# Minibinder mutations against a Curvibacter Crp/Fnr regulator

The target is a Crp/Fnr family transcriptional regulator from Curvibacter sp. RS43.

Target sequence: MSYPTADIYRIPSNVSERLLKHGQINSIAAGKLIARPDSTSNPIFHVISGNIRTFIYSNDGRQFGVTDWKAGYWFGEAYIFPSSRYQYCAESTEDSVVAFLSPEILLKLYESDHEVLYHMHRLIASRYQRLVGWLQDSMLTPLPKRIATVLSQTWEATGSDKYIFNSSQDHVAEYLGVSRQAVNKILKKWAAQGHIEIYYGYLIIKNPQEIISISKPN

Starting binder, 93 residues: MDDQIELSLRLFFPGLSDEEIEELKRLAREDPREFGEVLYRLASKKMTPEERRVFRLLMKVSEEYDPDNPGVRAFDALAYVFQMKVSNRFSRR

Computed backbone of the complex, before any changes:
């Protein structure tokens, strides 16, 4: 079971290779936390293999803002500045190989390698734009449309006109920052209308055209 | 796109009027280079000298790698400096 991927911007491979020369590669066993808000150091991370999940705890102990980082992604870049502290936890969900890069080394590289500076600032900016998009969705977009967008962006084809969405209702709720009950109410309505079938841990999309229609602006 | 620009402007510059927001949205579409300069003028009033230097460096570097998108470069540079500023809050204690 996986959350929708947040892939918006990737650093070019030649730049990543130059950065990786300065990183320390570590093998991380499944279930290990590699970052939390009280961490004493703030490395930037690059996933070489496996999967790292970032998340924030809500006041009631639930996780929100959940993102999966797979091979090829950098994360942690927002915390490279002096006195920065992570605002999330990062945990391996499976055995992973991850490069750790010192913020001090990265900031020094900015002085001699402007291509690194360019791409890292683009990475930070892209994450800001994702946050603004999320705020726009959560504050301005009705919940049915938000759910339909998540489904249609992440479902996998199983033949002509049938699709599978391989995430739980809990994971959708965590991704969207809403209650599971609110998500379930809408999904049950769509199931009653024949648009989906609900199973433990996944959905079958019976009427993808209707879900796509719900996801579109007026 | 226009709604995302408006939300960003209100987050970065909460004192802008509705009329000012609409003019900036028009400028972003019609003259992205001037839009970038206006963003810098608005933002620099609340920047430290170091933050202004970083912003100018990012604009210069970004022009080398993305010469055709001056409004985007200005927004990206502003986002970076904003993250830098937020991170420095605790260092002033």
């Amino acid at each position: 079971m996986s959350y929708p991927t947040a892939d918006i911007y990737r650093i070019p491979s030649n730049v990543s290779e130059r950065l990786l020369k300065h990183g320390q590669i570590n093998s991380i066993a499944a279930g290990k936390l590699i970052a939390r808000p009280d961490s004493t150091s703030n490395p930037i991370f690059h996933v070489i293999s496996g999967n790292i999940r970032t998340f924030i705890y809500s006041n009631d102990g639930r996780q929100f803002g959940v993102t999966d980082w797979k091979a090829g992604y950098w994360f942690g870049e927002a915390y490279i500045f002096p006195s920065s502290r992570y605002q999330y936890c990062a945990e391996s969900t499976e055995d992973s190989v991850v490069a750790f890069l010192s913020p001090e080394i990265l900031l020094k590289l900015y002085e001699s390698d402007h291509e690194v500076l360019y791409h890292m600032h683009r990475l930070i900016a892209s994450r800001y734009q994702r946050l603004v998009g999320w705020l726009q969705d959560s504050m301005l977009t009705p919940l049915p449309k938000r759910i339909a967008t998540v489904l249609s962006q992440t479902w996998e084809a199983t033949g002509s006109d049938k699709y599978i969405f391989n995430s739980s209702q809990d994971h959708v709720a965590e991704y969207l920052g809403v209650s599971r009950q609110a998500v379930n109410k809408i999904l049950k309505k769509w199931a009653a209308q024949g648009h989906i079938e609900i199973y433990y841990g996944y959905l079958i999309i019976k009427n993808p055209q209707e879900i796509i229609s719900i996801s579109k602006p007026n | 796109m226009d709604d995302q620009i408006e939300l960003s402007l209100r987050l970065f510059f909460p004192g802008l009027s509705d009329e000012e927001i609409e003019e900036l949205k028009r400028l972003a579409r019609e003259d992205p280079r001037e839009f970038g300069e206006v963003l810098y003028r608005l933002a620099s009033k609340k920047m430290t000298p170091e933050e202004r230097r970083v912003f100018r460096l990012l604009m210069k570097v970004s022009e080398e790698y993305d010469p055709d998108n001056p409004g985007v470069r200005a927004f990206d540079a502003l986002a970076y400096v904003f993250q830098m500023k937020v991170s420095n809050r605790f260092s002033r204690r």

All structures and binding effects described here are computed, and none has been tested experimentally.

## Leu58→Ile and Tyr80→Arg

The starting binder is the first baseline. Its Leu58, on helix 4, touches target Leu117 and His121, while Tyr80, on helix 5, rests against target Phe81, His121 and Ile124. Predicted affinity is far lower with these mutations, and no reliable complex emerges. Putting arginine's charge in a largely nonpolar patch is a plausible cause, though Ile58 may contribute.

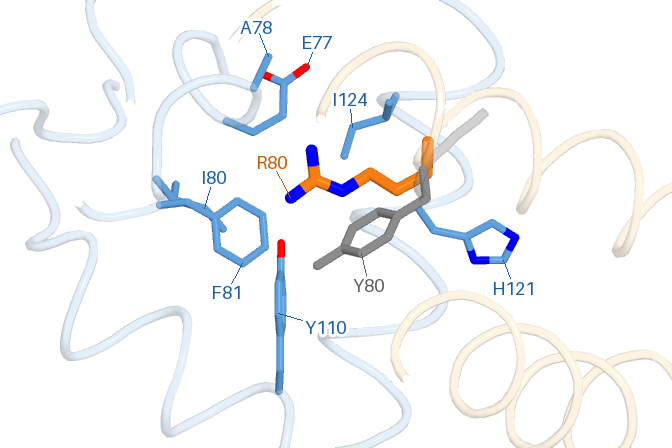
Tyr80→Arg near target Phe81, His121 and Ile124, with the old side chain gray, the new one orange and target residues blue. In every panel, a dashed line is a polar contact in that particular model; the text follows the consensus of the predictions, so the two can differ.

## Leu7→Pro and Met84→Gln

Leu7, on binder helix 1, meets target Val132 and Gln136, and Met84, on helix 5, lies against target Phe81. Computed binding drops sharply, leaving the binder's placement uncertain. Proline could disrupt helix 1, and glutamine offers an aromatic ring less nonpolar surface than methionine does.

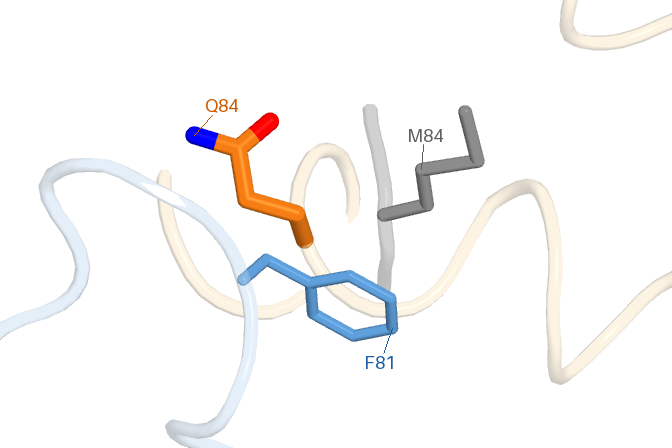
Met84→Gln beside target Phe81.

## Leu11→Lys and Asp76→His

Leu11, on helix 1, grazes target Tyr128, Val132 and Leu135. Asp76, on helix 5, contacts target Ala125 and forms a salt bridge with target Arg122. The variant underperforms badly in silico and has no dependable binding mode. Lysine may be costly beside those hydrophobic residues, and histidine cannot keep the salt bridge, but the two effects are not separated.

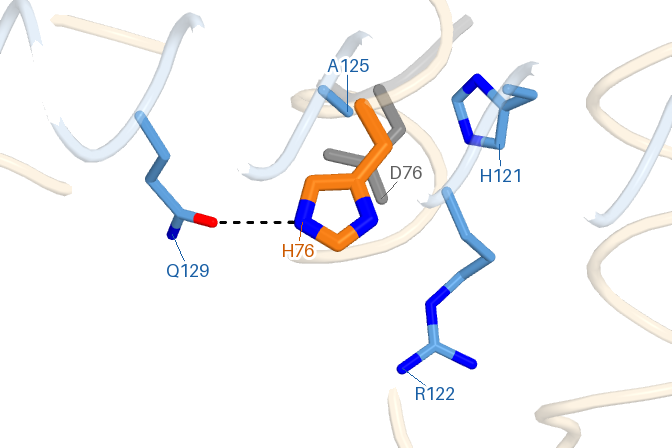
Asp76→His with target His121, Arg122, Ala125 and Gln129.

## Val61→Phe and Gln83→Phe

Val61, on helix 4, touches target His114 and Tyr118. Gln83, on helix 5, hydrogen-bonds to the backbone of target Ala78 and also touches target Phe81. Computed binding goes down. Phe61 keeps only His114, while Phe83 meets Ala78 and Ile124 without the hydrogen bond. Binder Leu58 also loses target Leu117, suggesting that the bulkier rings shift the fit.

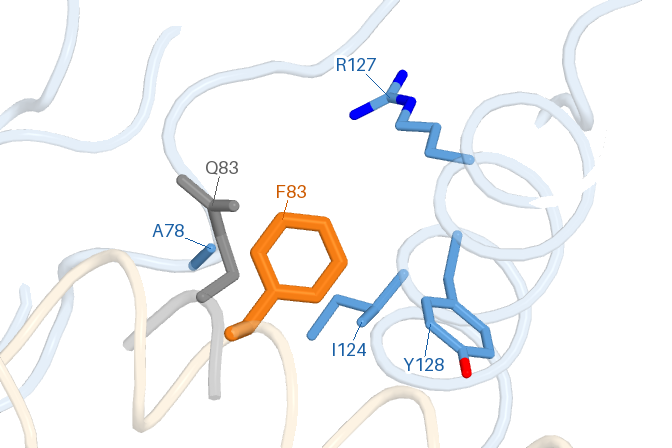
Gln83→Phe among target Ala78, Ile124, Arg127 and Tyr128.

## Ser8→Ile and Leu57→Phe

Ser8, on helix 1, hydrogen-bonds to target Tyr128, and Leu57, on helix 4, leans on target Leu117. Predicted affinity is much lower, and the complex cannot be modeled with confidence. Isoleucine lacks the hydroxyl for that bond, and both mutations add bulk where there may be little room.

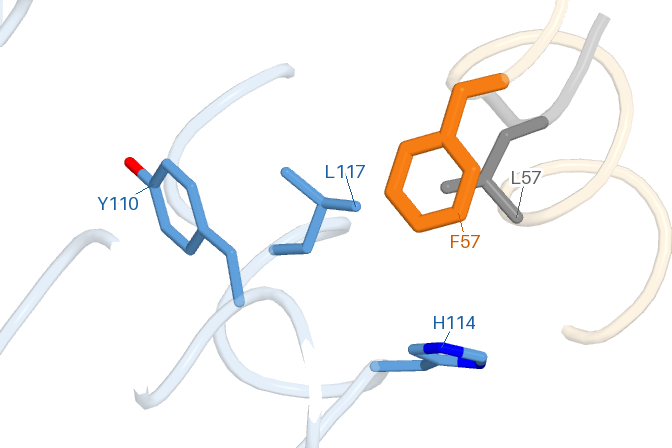
Leu57→Phe near target Tyr110, His114 and Leu117.

## Leu7→Lys and Tyr65→Val

Binder Leu7 covers target Val132 and Gln136, and Tyr65, on helix 4, contacts target Glu115 and Tyr118. This pair underperforms the baseline in silico. Val65 retains both partners, whereas Lys7 finds no lasting contact. The loss of leucine's hydrophobic packing is the likelier explanation, although valine also offers less surface than tyrosine.

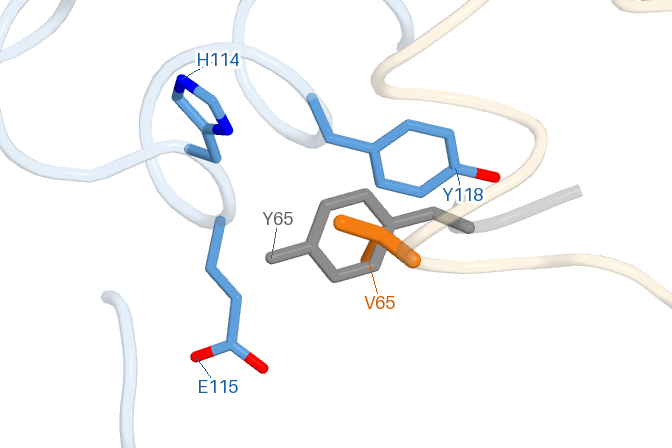
Tyr65→Val with target His114, Glu115 and Tyr118.

## Asp76→Val and Ser87→Ala

Both positions are on helix 5, where Asp76 pairs with target Arg122, and Ser87 touches target Phe81 and hydrogen-bonds to target Ser84. Predicted affinity is far higher, and this variant becomes the baseline.

Val76 only brushes target His121, Arg122 and Ala125, and Ala87 meets target Tyr79. Elsewhere, binder Gln4 gains a hydrogen bond to target Gln129, and binder Glu51 reaches target Phe81 and hydrogen-bonds to target Ser83. Shedding partly buried polar groups may allow better seating, and alanine favors a helix, but neither mutation can be credited alone.

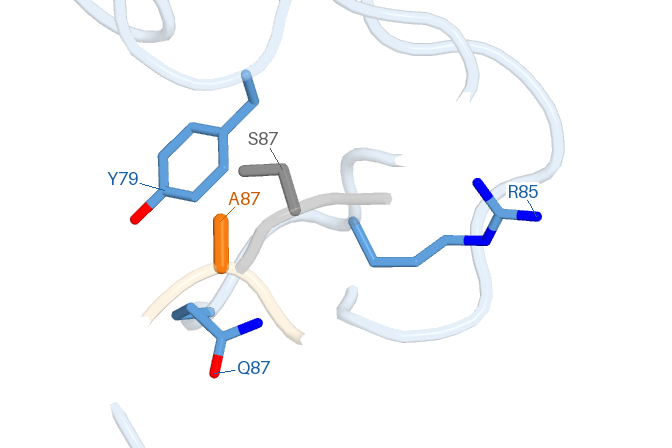
Ser87→Ala near target Tyr79, Arg85 and Gln87.

## Asp3→Gly and Leu58→Val

Asp3, on helix 1, has only a marginal contact with target Gln136, while binder Leu58 sits against target Leu117 and His121. Computed binding goes up, so both mutations join the baseline. Gly3 remains peripheral, and Val58 keeps leucine's partners. Binder Gln4 now reaches target Gly133, and binder Leu7 regains target Val132, a contact the previous baseline had lost. Smaller residues may let the helices settle closer, though the contacts do not show which mutation matters.

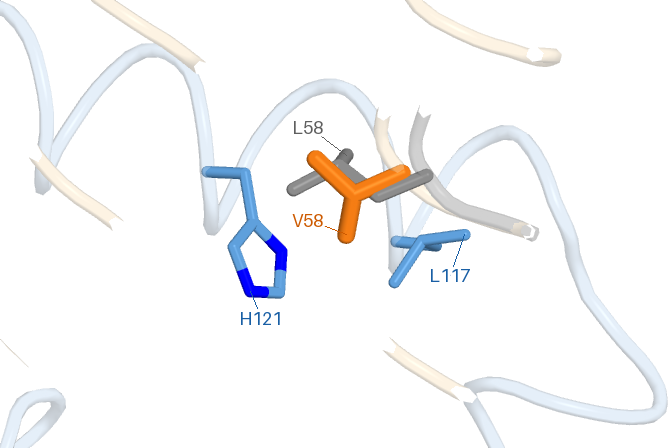
Leu58→Val beside target Leu117 and His121.

## Gln4→Glu and Phe82→His

Gln4, on helix 1, hydrogen-bonds to target Gln129 and lies over target Val132 and Gly133. Phe82, on helix 5, contacts target Tyr128 and Leu131. The result is a steep fall in predicted affinity, with no trustworthy pose. Glutamate adds charge and removes the amide's hydrogen-bond donor, while histidine brings polarity to a hydrophobic contact.

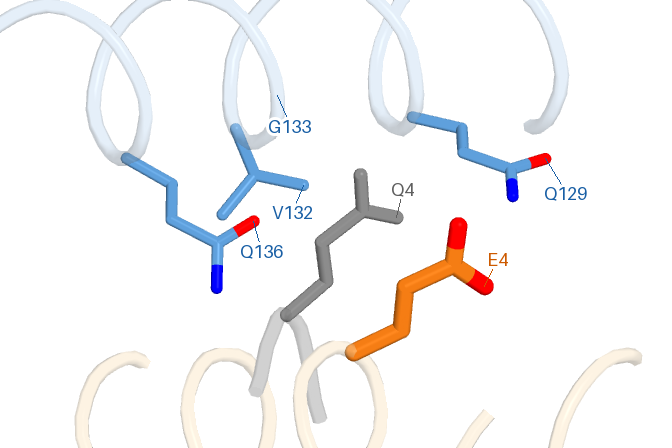
Gln4→Glu with target Gln129, Val132, Gly133 and Gln136.

## Val76→His and Phe82→His

In the current baseline, Val76 touches target Ala125, and Phe82 meets target Tyr128 and Leu131. Computed binding is essentially unchanged, and the baseline stays. His76 reaches target Tyr118, His121, Arg122 and Ala125, with a backbone hydrogen bond involving His121. His82 keeps only Tyr128.

Gains and losses may cancel here. Still, both histidines can be tolerated, which shifts suspicion for the earlier declines toward Gln4→Glu and, less directly, Leu11→Lys.

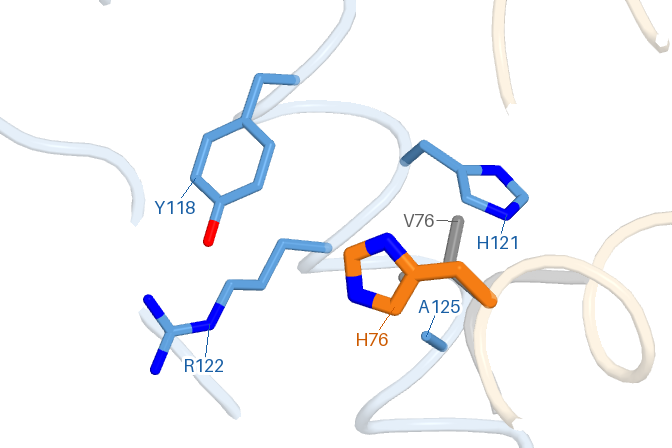
Val76→His with target Tyr118, His121, Arg122 and Ala125.

## Val54→Leu and Ser91→Ala

Val54, on helix 4, contacts target Phe81, and Ser91, in the binder's terminal loop, skims target Ser83. The variant performs on a par with the baseline in silico and is not adopted. Leu54 extends to target Tyr110 while keeping Phe81, and Ala91 stays marginal. Binder Glu51 loses its hydrogen bond to Ser83, perhaps offsetting the extra packing.

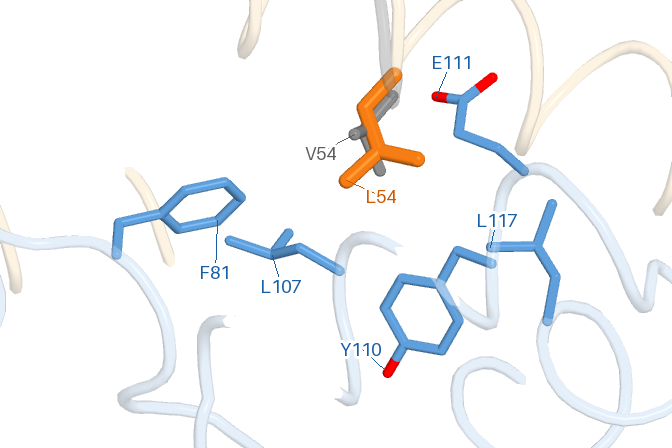
Val54→Leu near target Phe81, Leu107, Tyr110 and Leu117.

## Val54→Asp and Phe82→Leu

Both binder residues make hydrophobic contacts, Val54 with target Phe81 and Phe82 with target Tyr128 and Leu131. Predicted affinity is far lower, and the binder's position becomes unreliable. A carboxylate against the Phe81 ring is the more obvious mismatch, although position 82 may also need the flat ring that phenylalanine and histidine share.

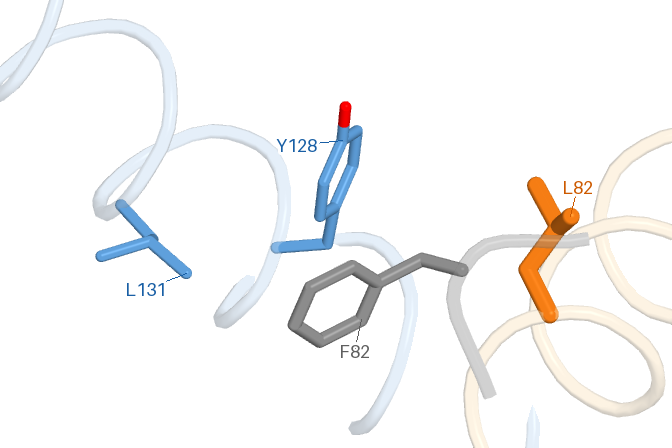
Phe82→Leu beside target Tyr128 and Leu131.

## Gln4→Phe and Phe90→Met

Binder Gln4 supplies the hydrogen bond to target Gln129, and Phe90, late in helix 5, rests on target Arg85. Computed binding goes down steeply. Phe4 touches target Tyr128 and Val132 but gives up Gln129 and Gly133, and Met90 makes no persistent contact. The new ring at position 4 appears to be a poor substitute for the amide, though losing the Arg85 contact could also count.

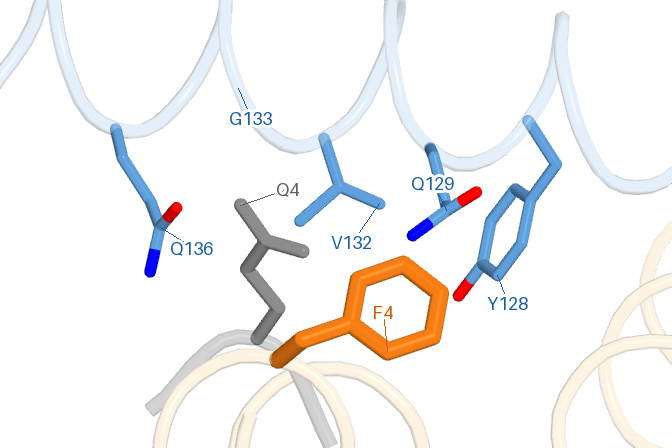
Gln4→Phe with target Tyr128, Gln129, Val132 and Gly133.

## Ser8→Ala and Glu51→Gln

Binder Ser8 hydrogen-bonds to target Tyr128. Glu51, on helix 4, does the same with target Ser83 while lying against target Phe81. Predicted affinity is lower for this variant. Ala8 merely grazes target Val132, and Gln51 keeps only Phe81. Each mutation removes a hydrogen bond, and new ones from binder Arg92 to the backbone of target Ser39 and Pro82 apparently do not compensate.

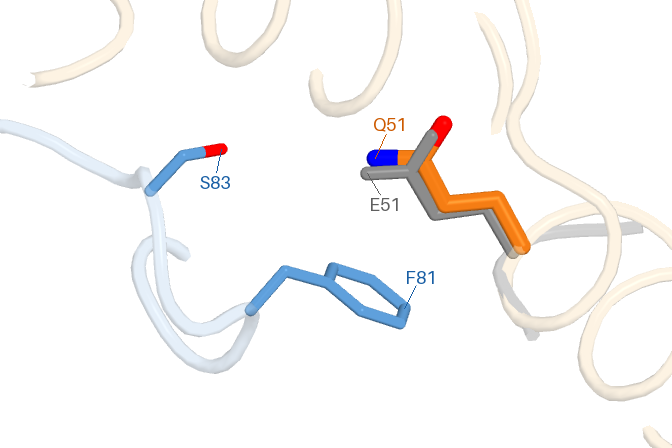
Glu51→Gln beside target Phe81 and Ser83.

## Glu51→Tyr and Met84→Glu

Binder Glu51 and Met84 both touch target Phe81, with Glu51 also bonding to target Ser83. In silico, the variant underperforms. Tyr51 stays on Phe81 without the hydrogen bond, and Glu84 has no stable partner. The aromatic ring probably suits methionine better than a charged residue, but the lost bond may share responsibility.

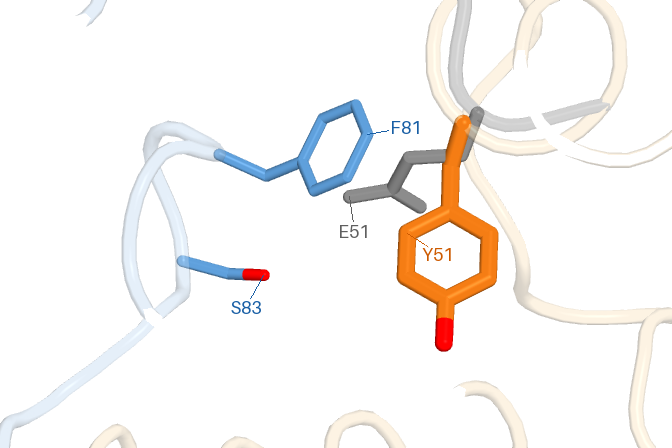
Glu51→Tyr beside target Phe81 and Ser83.

## Val86→Ala and Phe90→Tyr

Toward the end of helix 5, Val86 contacts target Gln87 and Phe90 contacts target Arg85. Predicted affinity holds about level, so the baseline is retained. Ala86 makes a backbone hydrogen bond with Gln87, while Tyr90 has no consistent contact. The Arg85 contact thus looks dispensable, which points to Gln4→Phe as the main liability in its pairing with Phe90→Met.

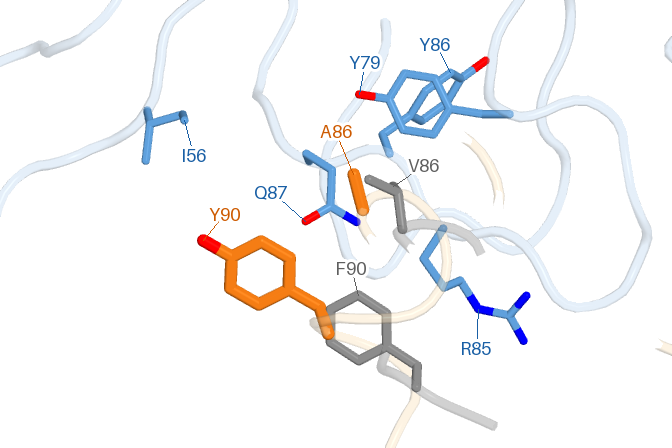
Val86→Ala and Phe90→Tyr near target Tyr79, Arg85, Tyr86 and Gln87.

## Gln4→Phe and Glu51→Asp

Binder Gln4 and Glu51 hydrogen-bond to target Gln129 and Ser83, respectively. Computed binding falls by a wide margin, and no convincing complex forms in the prediction. Aspartate keeps the charge but may be too short to reach Ser83. Every variant that replaces Gln4 shows a large decline, suggesting a specific need for its amide, although none changes it alone.

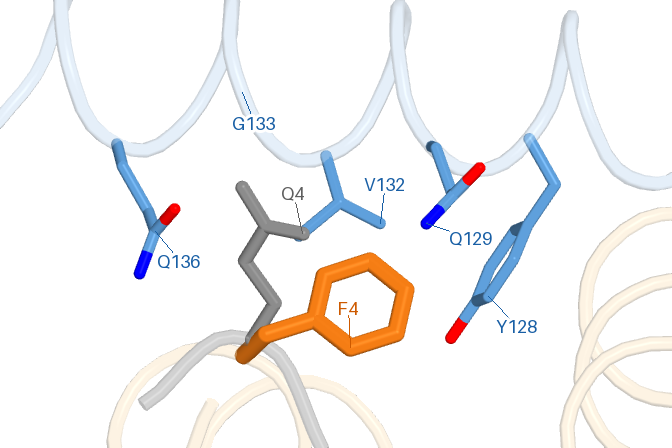
Gln4→Phe with target Tyr128, Gln129, Val132 and Gln136.

## Val54→Ala and Ala87→Asn

In the baseline, Val54 touches target Phe81 and Ala87 touches target Ser84. The variant has lower predicted affinity. Ala54 no longer holds a contact, and binder Glu51 loses its bond to target Ser83. Asn87 adds a hydrogen bond to Ser84, which seems insufficient to repay the lost packing and may carry its own cost in burying a polar group.

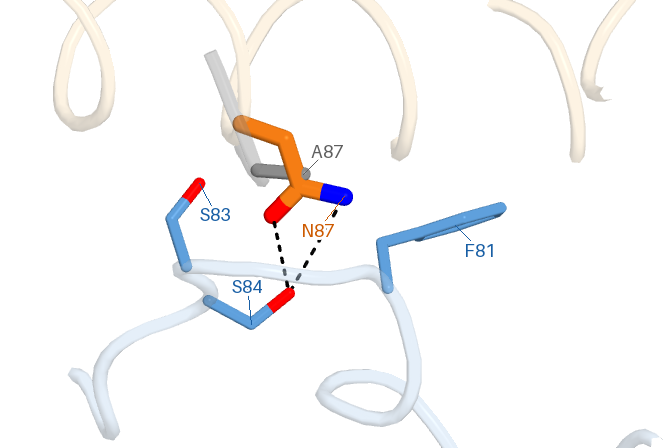
Ala87→Asn near target Phe81, Ser83 and Ser84.

## The final design

The best design carries Asp3→Gly, Leu58→Val, Asp76→Val and Ser87→Ala. It far outperforms the starting binder in silico, and its interface is modeled with confidence.

Final sequence: MDGQIELSLRLFFPGLSDEEIEELKRLAREDPREFGEVLYRLASKKMTPEERRVFRLVMKVSEEYDPDNPGVRAFVALAYVFQMKVANRFSRR

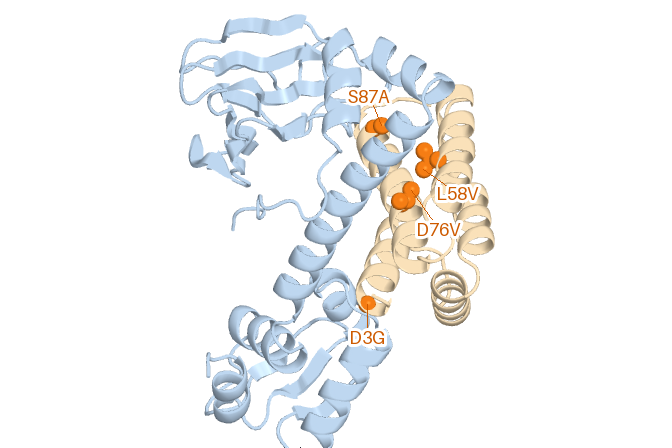
The final complex, with the target pale blue, the binder pale orange and side chains that differ from the start as orange spheres.

## What the predictions favor

Because the mutations come in pairs, preferences at single positions are inferences.

The predictions favor nonpolar cover for target Phe81, supplied by valine or leucine at binder position 54, Tyr80 and Met84. Along target His114, Leu117, Tyr118 and His121, they favor aliphatic residues of modest size: binder Leu57, Val58 and Val61. Around target Tyr128, Leu131 and Val132, binder Leu7, Phe12 and Phe82 provide hydrophobic contact, with histidine tolerated at 82 alongside His76.

The polar residues worth keeping are binder Gln4, Ser8 and Glu51, which hydrogen-bond to target Gln129, Tyr128 and Ser83, respectively. Other polar contacts appear expendable. The largest predicted gain comes with valine at 76 and alanine at 87, despite a lost salt bridge and hydrogen bond, and binder Asp66 pairs with target Arg122 in the final design. Binder positions 86, 90 and 91 tolerate conservative changes.

The predictions disfavor new charges at binder positions 7, 11, 54, 80 and 84, proline in helix 1, and phenylalanine at 4, 57, 61 or 83. Overall, they favor compact nonpolar side chains that fit closely while preserving the key hydrogen bonds.